# Mutating a minibinder against an ice-binding protein

The target is an ice-binding protein from Didymodactylos carnosus.

Target sequence: MTGVDLGGLTLYPGVYKFDSTASIAAPRGKLTLSGSGLFIFQIGSALKTSLSSQVLLRNGTLPQCVFWLIGSSAVLGSGCKFQGILMASASIGFMDGASLVGAAYAQNAAVTLINNVITVQPACNL

Starting minibinder: MKKYPKGIYRVTMRFRKNKKSKEWTPPVPIHIFLDKDDTSEDDLQELARKRGEQYARVMGLIDPSKNYEYEVTEIVLLQALNN

Here is the predicted structure of the unmutated complex.
């Protein structure tokens, strides 16, 4: 199944499962996460975000309590402002200027960086 | 024998230079995703050691060129993901 575009959505704490690819794509390149609690995104294959896309946190959402469990690889587009703990089976690629508040772990391949800022957070304490 | 279900965990660890040292690092909490059921405690602790060593090295809490001792002090299941 072709992937799901999360752009333009507002989501609340919970477990979200996508059997294939998930994206945050233009023109609605913003995903809003609202509320304190756990956000868990189980993505069956790849996560891709477009140029300058954003993950926005509202109403007490903590980046360290947002988990992206990625079955293959993630690519964060140029200038993307992303949030959460990325755990990919394969690689995680940051395009030029992409930033992350959280952490990135690649199990079987590399995390690749180009002029990126990663801001570390404390562990999720919920 | 304890087994751990598929899910996301917060695992807290501490490190010291050797068995003679009385100085432990501050708590080092990390996140572990177990992608299958029935993970043994030994396997969970080894995954935690590998992840915790990377974090502790980056934070300057241990010397990556030298041996260290570690201890897992807490294991918390944040969310079970088994079906």

All structures and changes in binding here come from prediction, not measurement.

## R10K

Q: Can lysine stand in for arginine on the binder's first strand?

A: R10K is predicted to be neutral. Like Arg10, the lysine rests against target Ala123, but its hydrogen bond goes to Asn125 instead of the Cys124 backbone. Either long, basic side chain seems to suit this loop. The starting design remains the parent, the best design so far, on which each candidate is built.

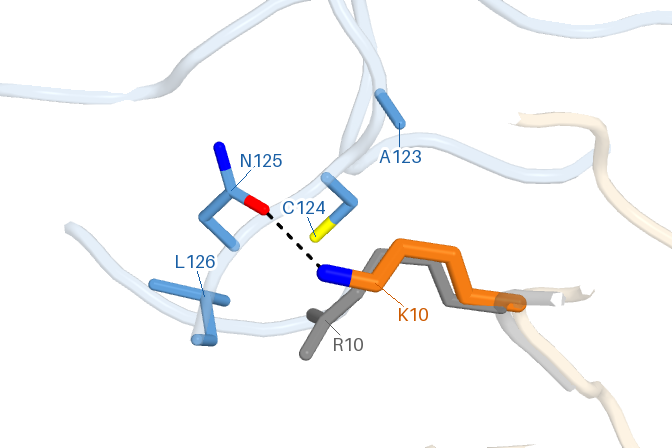
R10K beside target Ala123, Cys124 and Asn125, with the old side chain gray, the new one orange and target residues blue. Throughout, dashed lines are the polar contacts of just the one model drawn; the text counts only contacts that most of the models share.

## F33V

Q: What does valine do at position 33, on the second strand?

A: Computed binding drops sharply with F33V. Phe33 lies against target Leu69, whereas the mutant cannot be placed on the target with confidence. Valine may be too short to cover this hydrophobic spot. The parent stays.

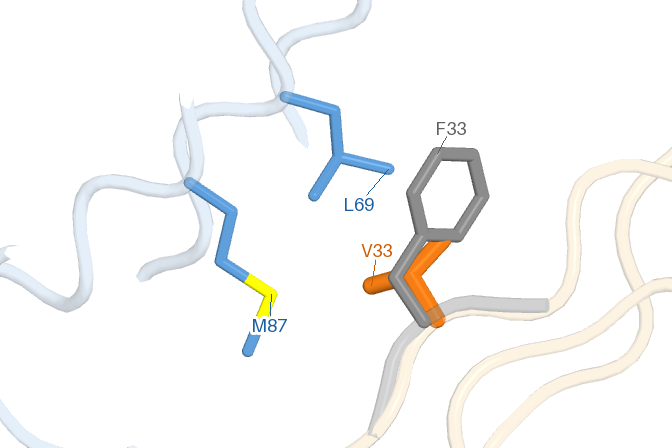
F33V with target Leu69 and Met87.

## R10I/L81F

Q: How do isoleucine on the first strand and phenylalanine in the tail loop fare together?

A: R10I/L81F is predicted to diminish binding greatly and is dropped. Isoleucine cannot reproduce Arg10's hydrogen bond, and phenylalanine might crowd the spot where Leu81 meets target Val15, Ile40 and Gln42. No reliable complex emerges, and either mutation could be responsible.

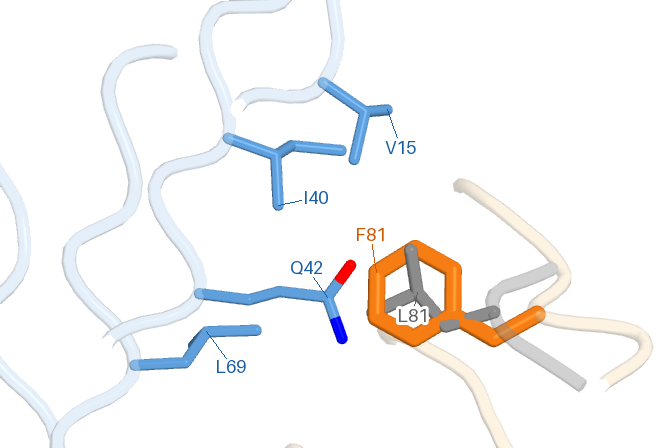
L81F with target Val15, Ile40, Gln42 and Leu69.

## F33L/L78F

Q: What if the second and third strands trade a phenylalanine and a leucine?

A: F33L/L78F is predicted to be deleterious, so the parent stands. Leu33 keeps target Leu69 and adds Met87, while Phe78 keeps Phe67 and adds Leu38 and Cys124. However, the binder's Arg10 and His31 both lose their hydrogen bonds to the Cys124 backbone. The extra packing may come at the expense of those bonds.

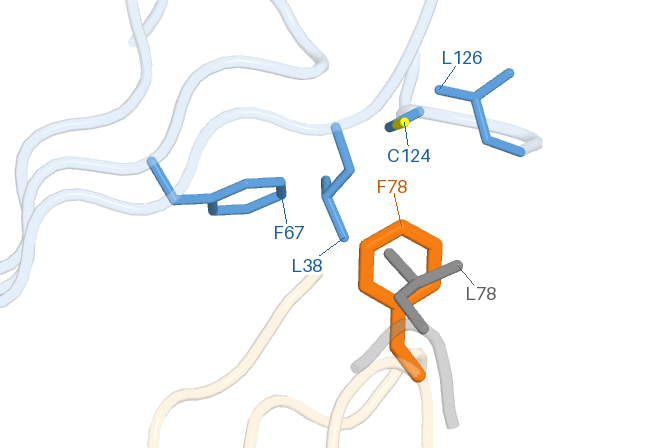
L78F with target Leu38, Phe67, Cys124 and Leu126.

## R51N

Q: What happens with asparagine at position 51, in the helix?

A: R51N is predicted to boost binding. Asn51 touches target Tyr105 just as arginine did, but its neighbors gain contacts. The binder's Gln54 now meets Tyr105 and hydrogen-bonds to the Ala104 backbone, and its Tyr55 reaches target Val120. A shorter side chain plausibly lets the helix settle closer. This candidate becomes the parent.

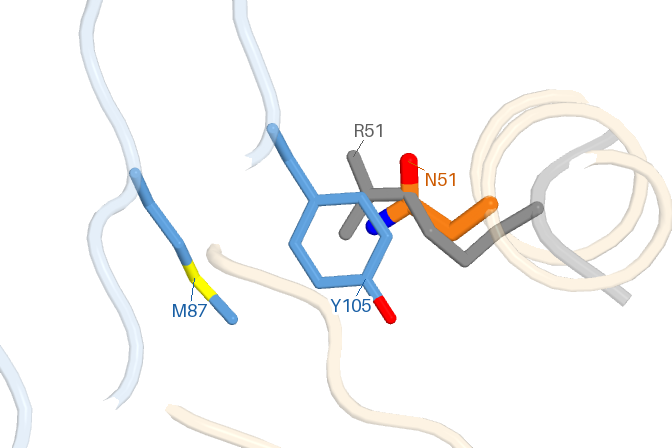
R51N with target Met87 and Tyr105.

## I8V

Q: Does one carbon fewer matter at position 8, on the first strand?

A: With I8V, computed binding goes up, and the mutation is carried forward. Ile8 touches target Ile40, Phe67 and Leu69, and valine gives up Ile40. Both are hydrophobic and well suited to strands, and the contacts do not explain the gain.

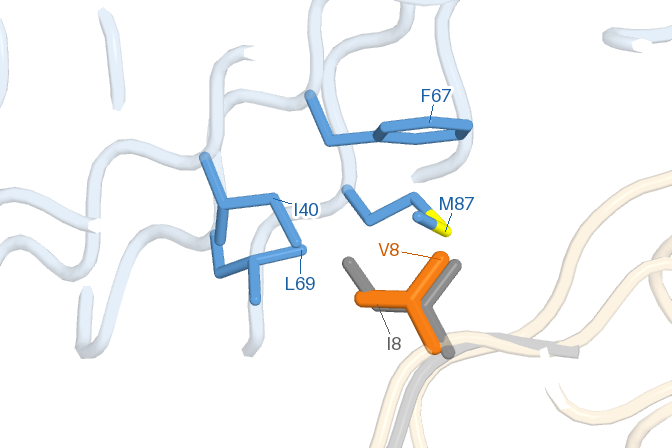
I8V with target Ile40, Phe67 and Leu69.

## Y55L

Q: How does leucine compare with tyrosine at helix position 55?

A: Y55L is predicted to be strongly deleterious and is discarded. Tyr55 leans on target Val120, but leucine finds no lasting partner. The binder's Gln54 also lets go of Ala104 and Tyr105, and its Phe33 loses Met87. Losing the contact at 55 may unsettle the helix.

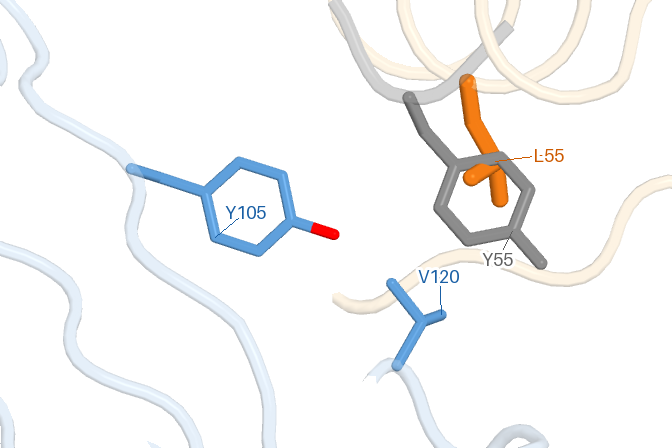
Y55L with target Tyr105 and Val120.

## R10Y/L81K

Q: What about tyrosine on the first strand with lysine in the tail?

A: Computed binding falls steeply for R10Y/L81K, leaving the parent in place. Tyr10 keeps target Ala123 but lacks the bond to Cys124. Lys81 leaves leucine's site on Val15, Ile40 and Gln42, and the binder's Gln79 slips off Val15 and Ile40. A charge probably suits that largely hydrophobic patch poorly, though either mutation could contribute.

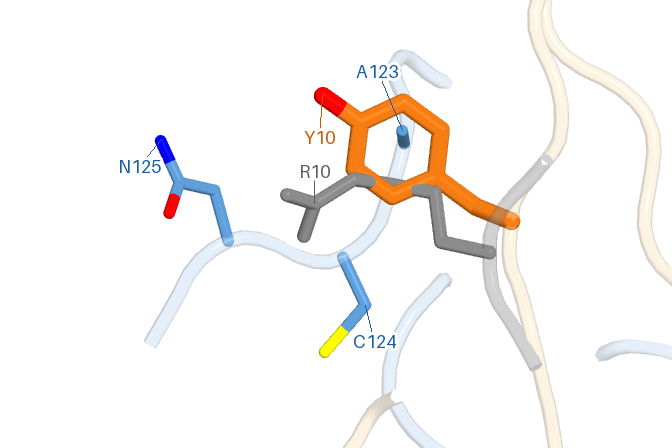
R10Y with target Ala123, Cys124 and Asn125.

## K50S

Q: What does serine do at helix position 50?

A: K50S is predicted to diminish binding and is not kept. Lys50 hydrogen-bonds to the backbone of target Gln107, which serine seems too short to reach. The bond from the binder's Gln54 to Ala104 also disappears.

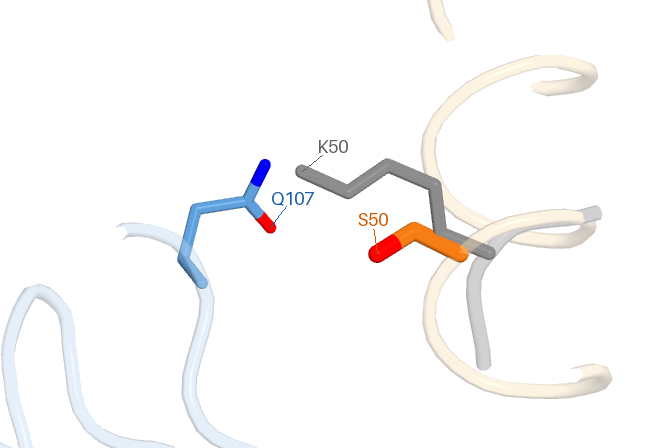
K50S with target Gln107.

## Y55D/V58Q

Q: How does the helix respond to aspartate at 55 and glutamine at 58?

A: Y55D/V58Q is predicted to be beneficial and becomes the parent. Position 55 leaves target Val120 for Tyr105, where aspartate both packs and forms a hydrogen bond. The binder's Met59 also loses Val120, and neither valine nor glutamine at 58 makes a stable contact. The new bond, which leucine could not offer, is a plausible cause, but the two mutations are not tested apart.

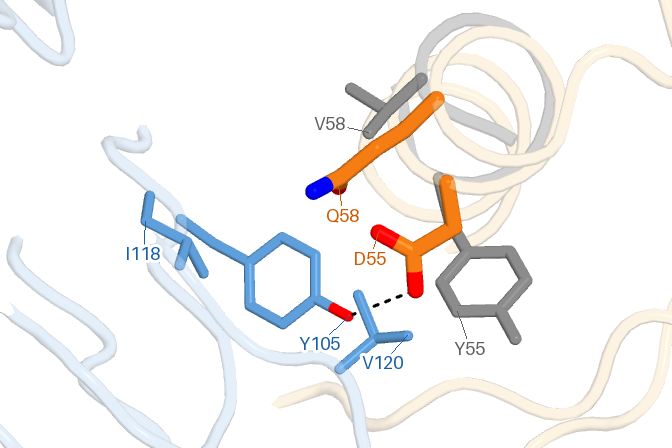
Y55D/V58Q with target Tyr105, Ile118 and Val120.

## K19D

Q: What follows from reversing the charge at loop position 19?

A: K19D leaves computed binding about level, and the parent stays. Neither residue holds on to the target, which probably explains the indifference. The binder's Gln58 picks up target Val120 with no evident benefit.

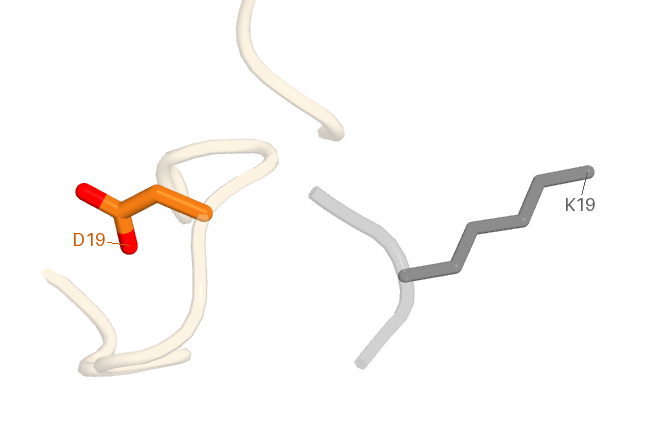
K19D, with the old binder overlaid on the new pose and no target residue near enough to show.

## H31S/N51S

Q: What do serines do on the second strand and in the helix?

A: H31S/N51S is predicted to diminish binding severely and is set aside. His31 fits against target Phe67, Ile85 and Ala123 and hydrogen-bonds to the Cys124 backbone. Ser31 retains only Phe67, which the binder's Leu78 now loses. Ser51 still touches Tyr105, so position 31 is the likelier cause.

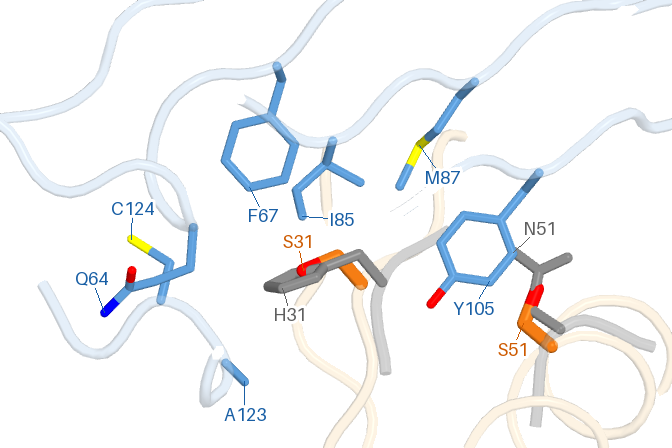
H31S/N51S with target Phe67, Ile85, Tyr105, Ala123 and Cys124.

## R10S/K50E

Q: What if two basic residues give way to serine and glutamate?

A: Computed binding goes down with R10S/K50E, and the parent is retained. Ser10 only grazes target Ala123 and Cys124, without arginine's hydrogen bond. Lys50 just brushes Gln107 in this parent, and glutamate loses even that. More is lost at position 10, but the effects cannot be separated.

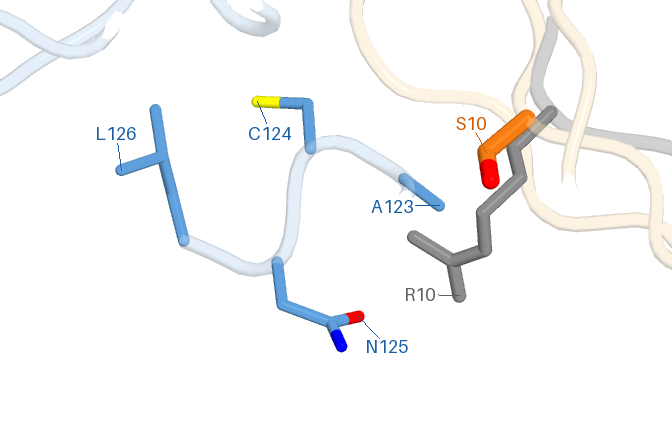
R10S with target Ala123, Cys124 and Asn125.

## H31T

Q: How does threonine fare at position 31?

A: H31T is predicted to be highly deleterious and is dropped. Threonine keeps target Phe67 and finds Met87, but loses Ile85, Ala123 and the bond to Cys124. Again the binder's Leu78 leaves Phe67. Histidine's ring appears to combine packing and hydrogen-bonding reach in a way small hydroxyl side chains cannot.

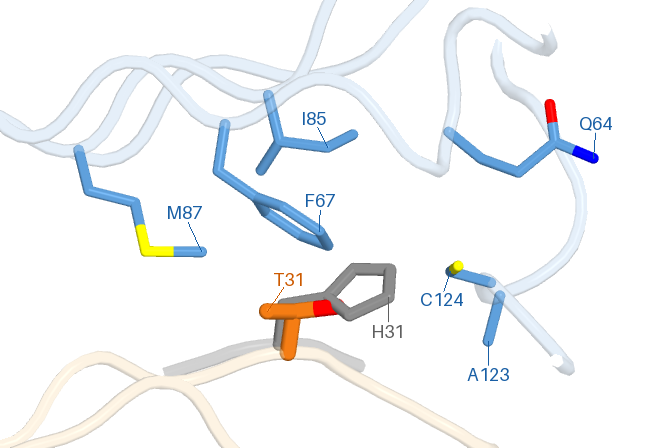
H31T with target Phe67, Ile85, Met87, Ala123 and Cys124.

## F33M

Q: Can methionine take the place of Phe33?

A: F33M is predicted to diminish binding, so phenylalanine stays. Methionine holds target Leu69 but not Met87, and the binder's Leu81 loses Val15. Together with the valine and leucine candidates, this suggests that a broad, rigid ring fits better than an aliphatic chain.

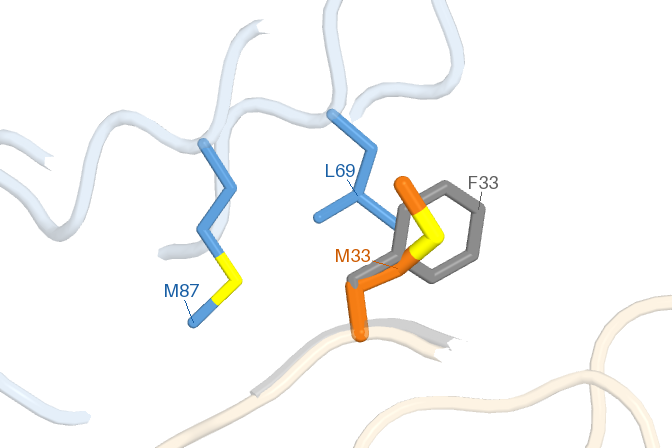
F33M with target Leu69 and Met87.

## N51R/Q79G

Q: What happens when arginine returns to 51 and glycine enters the third strand?

A: Computed binding goes down a long way for N51R/Q79G, which is not kept. Arg51 still touches target Tyr105, but the binder's Gln54 loses Ala104 and Tyr105, reversing its earlier gain. Gln79 rests on target Val15 and Ile40, whereas glycine only skims Leu38 and Ile40. Glycine's flexibility might also loosen the strand.

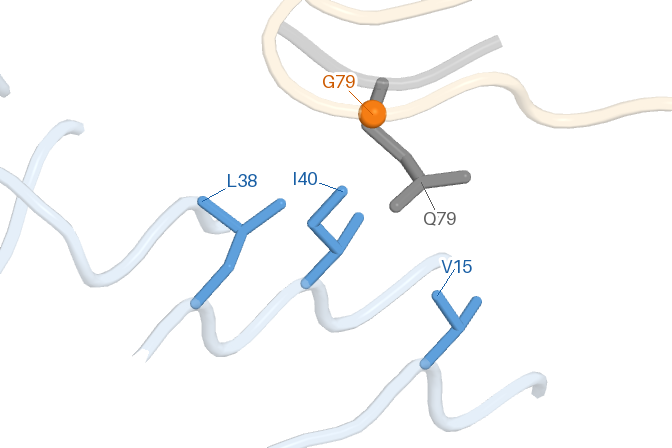
Q79G with target Val15, Leu38 and Ile40.

## K50R

Q: How does arginine compare with lysine at helix position 50?

A: K50R is predicted to be neutral, and the parent stays. Arginine turns lysine's faint contact with target Gln107 into a hydrogen bond to its backbone. A long, basic residue seems sufficient here, and the firmer contact adds little.

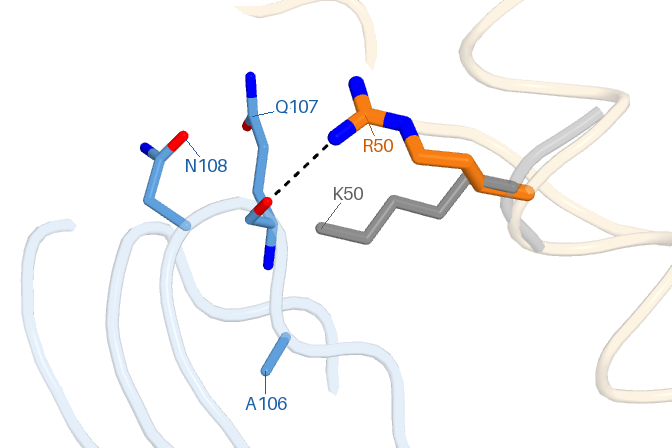
K50R with target Ala106, Gln107 and Asn108.

## Q79A

Q: What does alanine do at position 79?

A: Computed binding hardly moves with Q79A, which is not carried forward. Alanine exchanges glutamine's packing on target Val15 and Ile40 for glancing contact with Leu38 and Ile40. That packing thus seems dispensable, so the N51R/Q79G result more likely reflects arginine, glycine's flexibility or both.

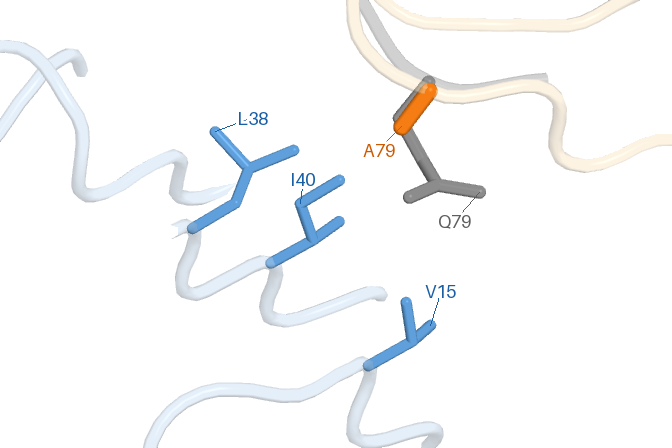
Q79A with target Val15, Leu38 and Ile40.

## K50R/L81K

Q: How do arginine in the helix and lysine in the tail combine?

A: K50R/L81K is predicted to diminish binding greatly and is discarded. Arg50 again bonds to target Gln107, but Lys81 abandons Ile40 and Gln42 and merely brushes Pro13, Gly14 and Val15. The binder's Gln79 loses its packing too. Since K50R alone is neutral, L81K is the likely cause, presumably by bringing charge to a hydrophobic site.

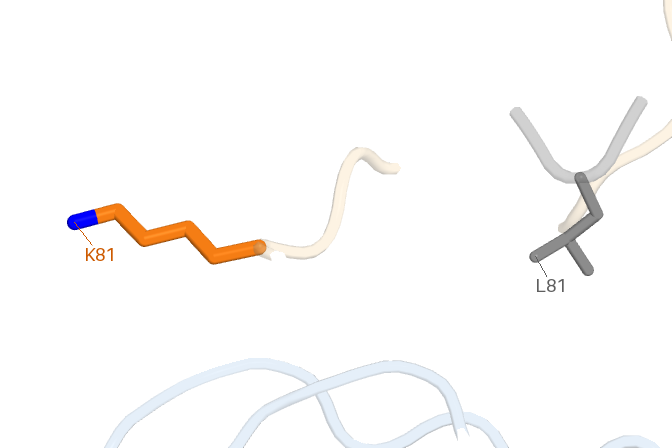
L81K, with the old binder overlaid on the new pose and no target residue near enough to show.

## The final design

The best design carries I8V/R51N/Y55D/V58Q. It is predicted to bind far better than the start, with a confidently modelled interface.

Final sequence: MKKYPKGVYRVTMRFRKNKKSKEWTPPVPIHIFLDKDDTSEDDLQELARKNGEQDARQMGLIDPSKNYEYEVTEIVLLQALNN

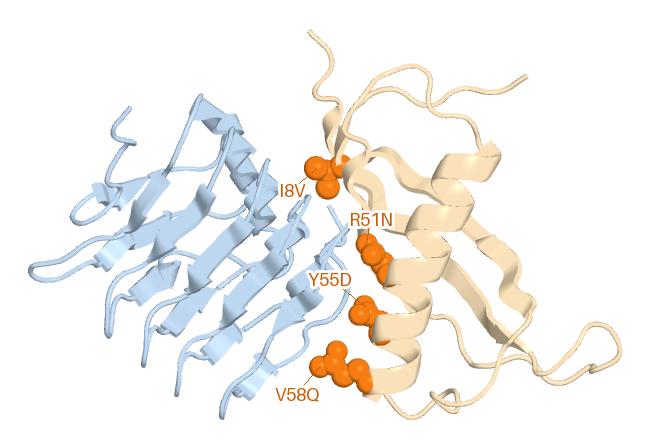
The final complex, with the target pale blue, the binder pale orange and side chains that differ from the start as orange spheres.

## What this target wants

The predictions favor hydrophobic cover for the target's strands: binder Val8 on Phe67 and Leu69, aromatic Phe33 on Leu69 and Met87, Leu78 on Phe67, and Leu81 on Val15, Ile40 and Gln42. At the target's C-terminal loop, they favor binder His31 bonding to the Cys124 backbone and a long, basic residue at 10, with Pro29 resting on Ala123.

Around target Tyr105, they favor compact or polar helix residues: Asn51, Gln54 and Asp55, the last seen only with Gln58. Binder position 50 takes lysine or arginine, 19 tolerates either charge, and 79 accepts alanine.

They argue against small side chains at 31, aliphatic ones at 33, serine at 50, arginine at 51, leucine at 55 and lysine at 81, and against added packing that costs the hydrogen bonds to target Cys124.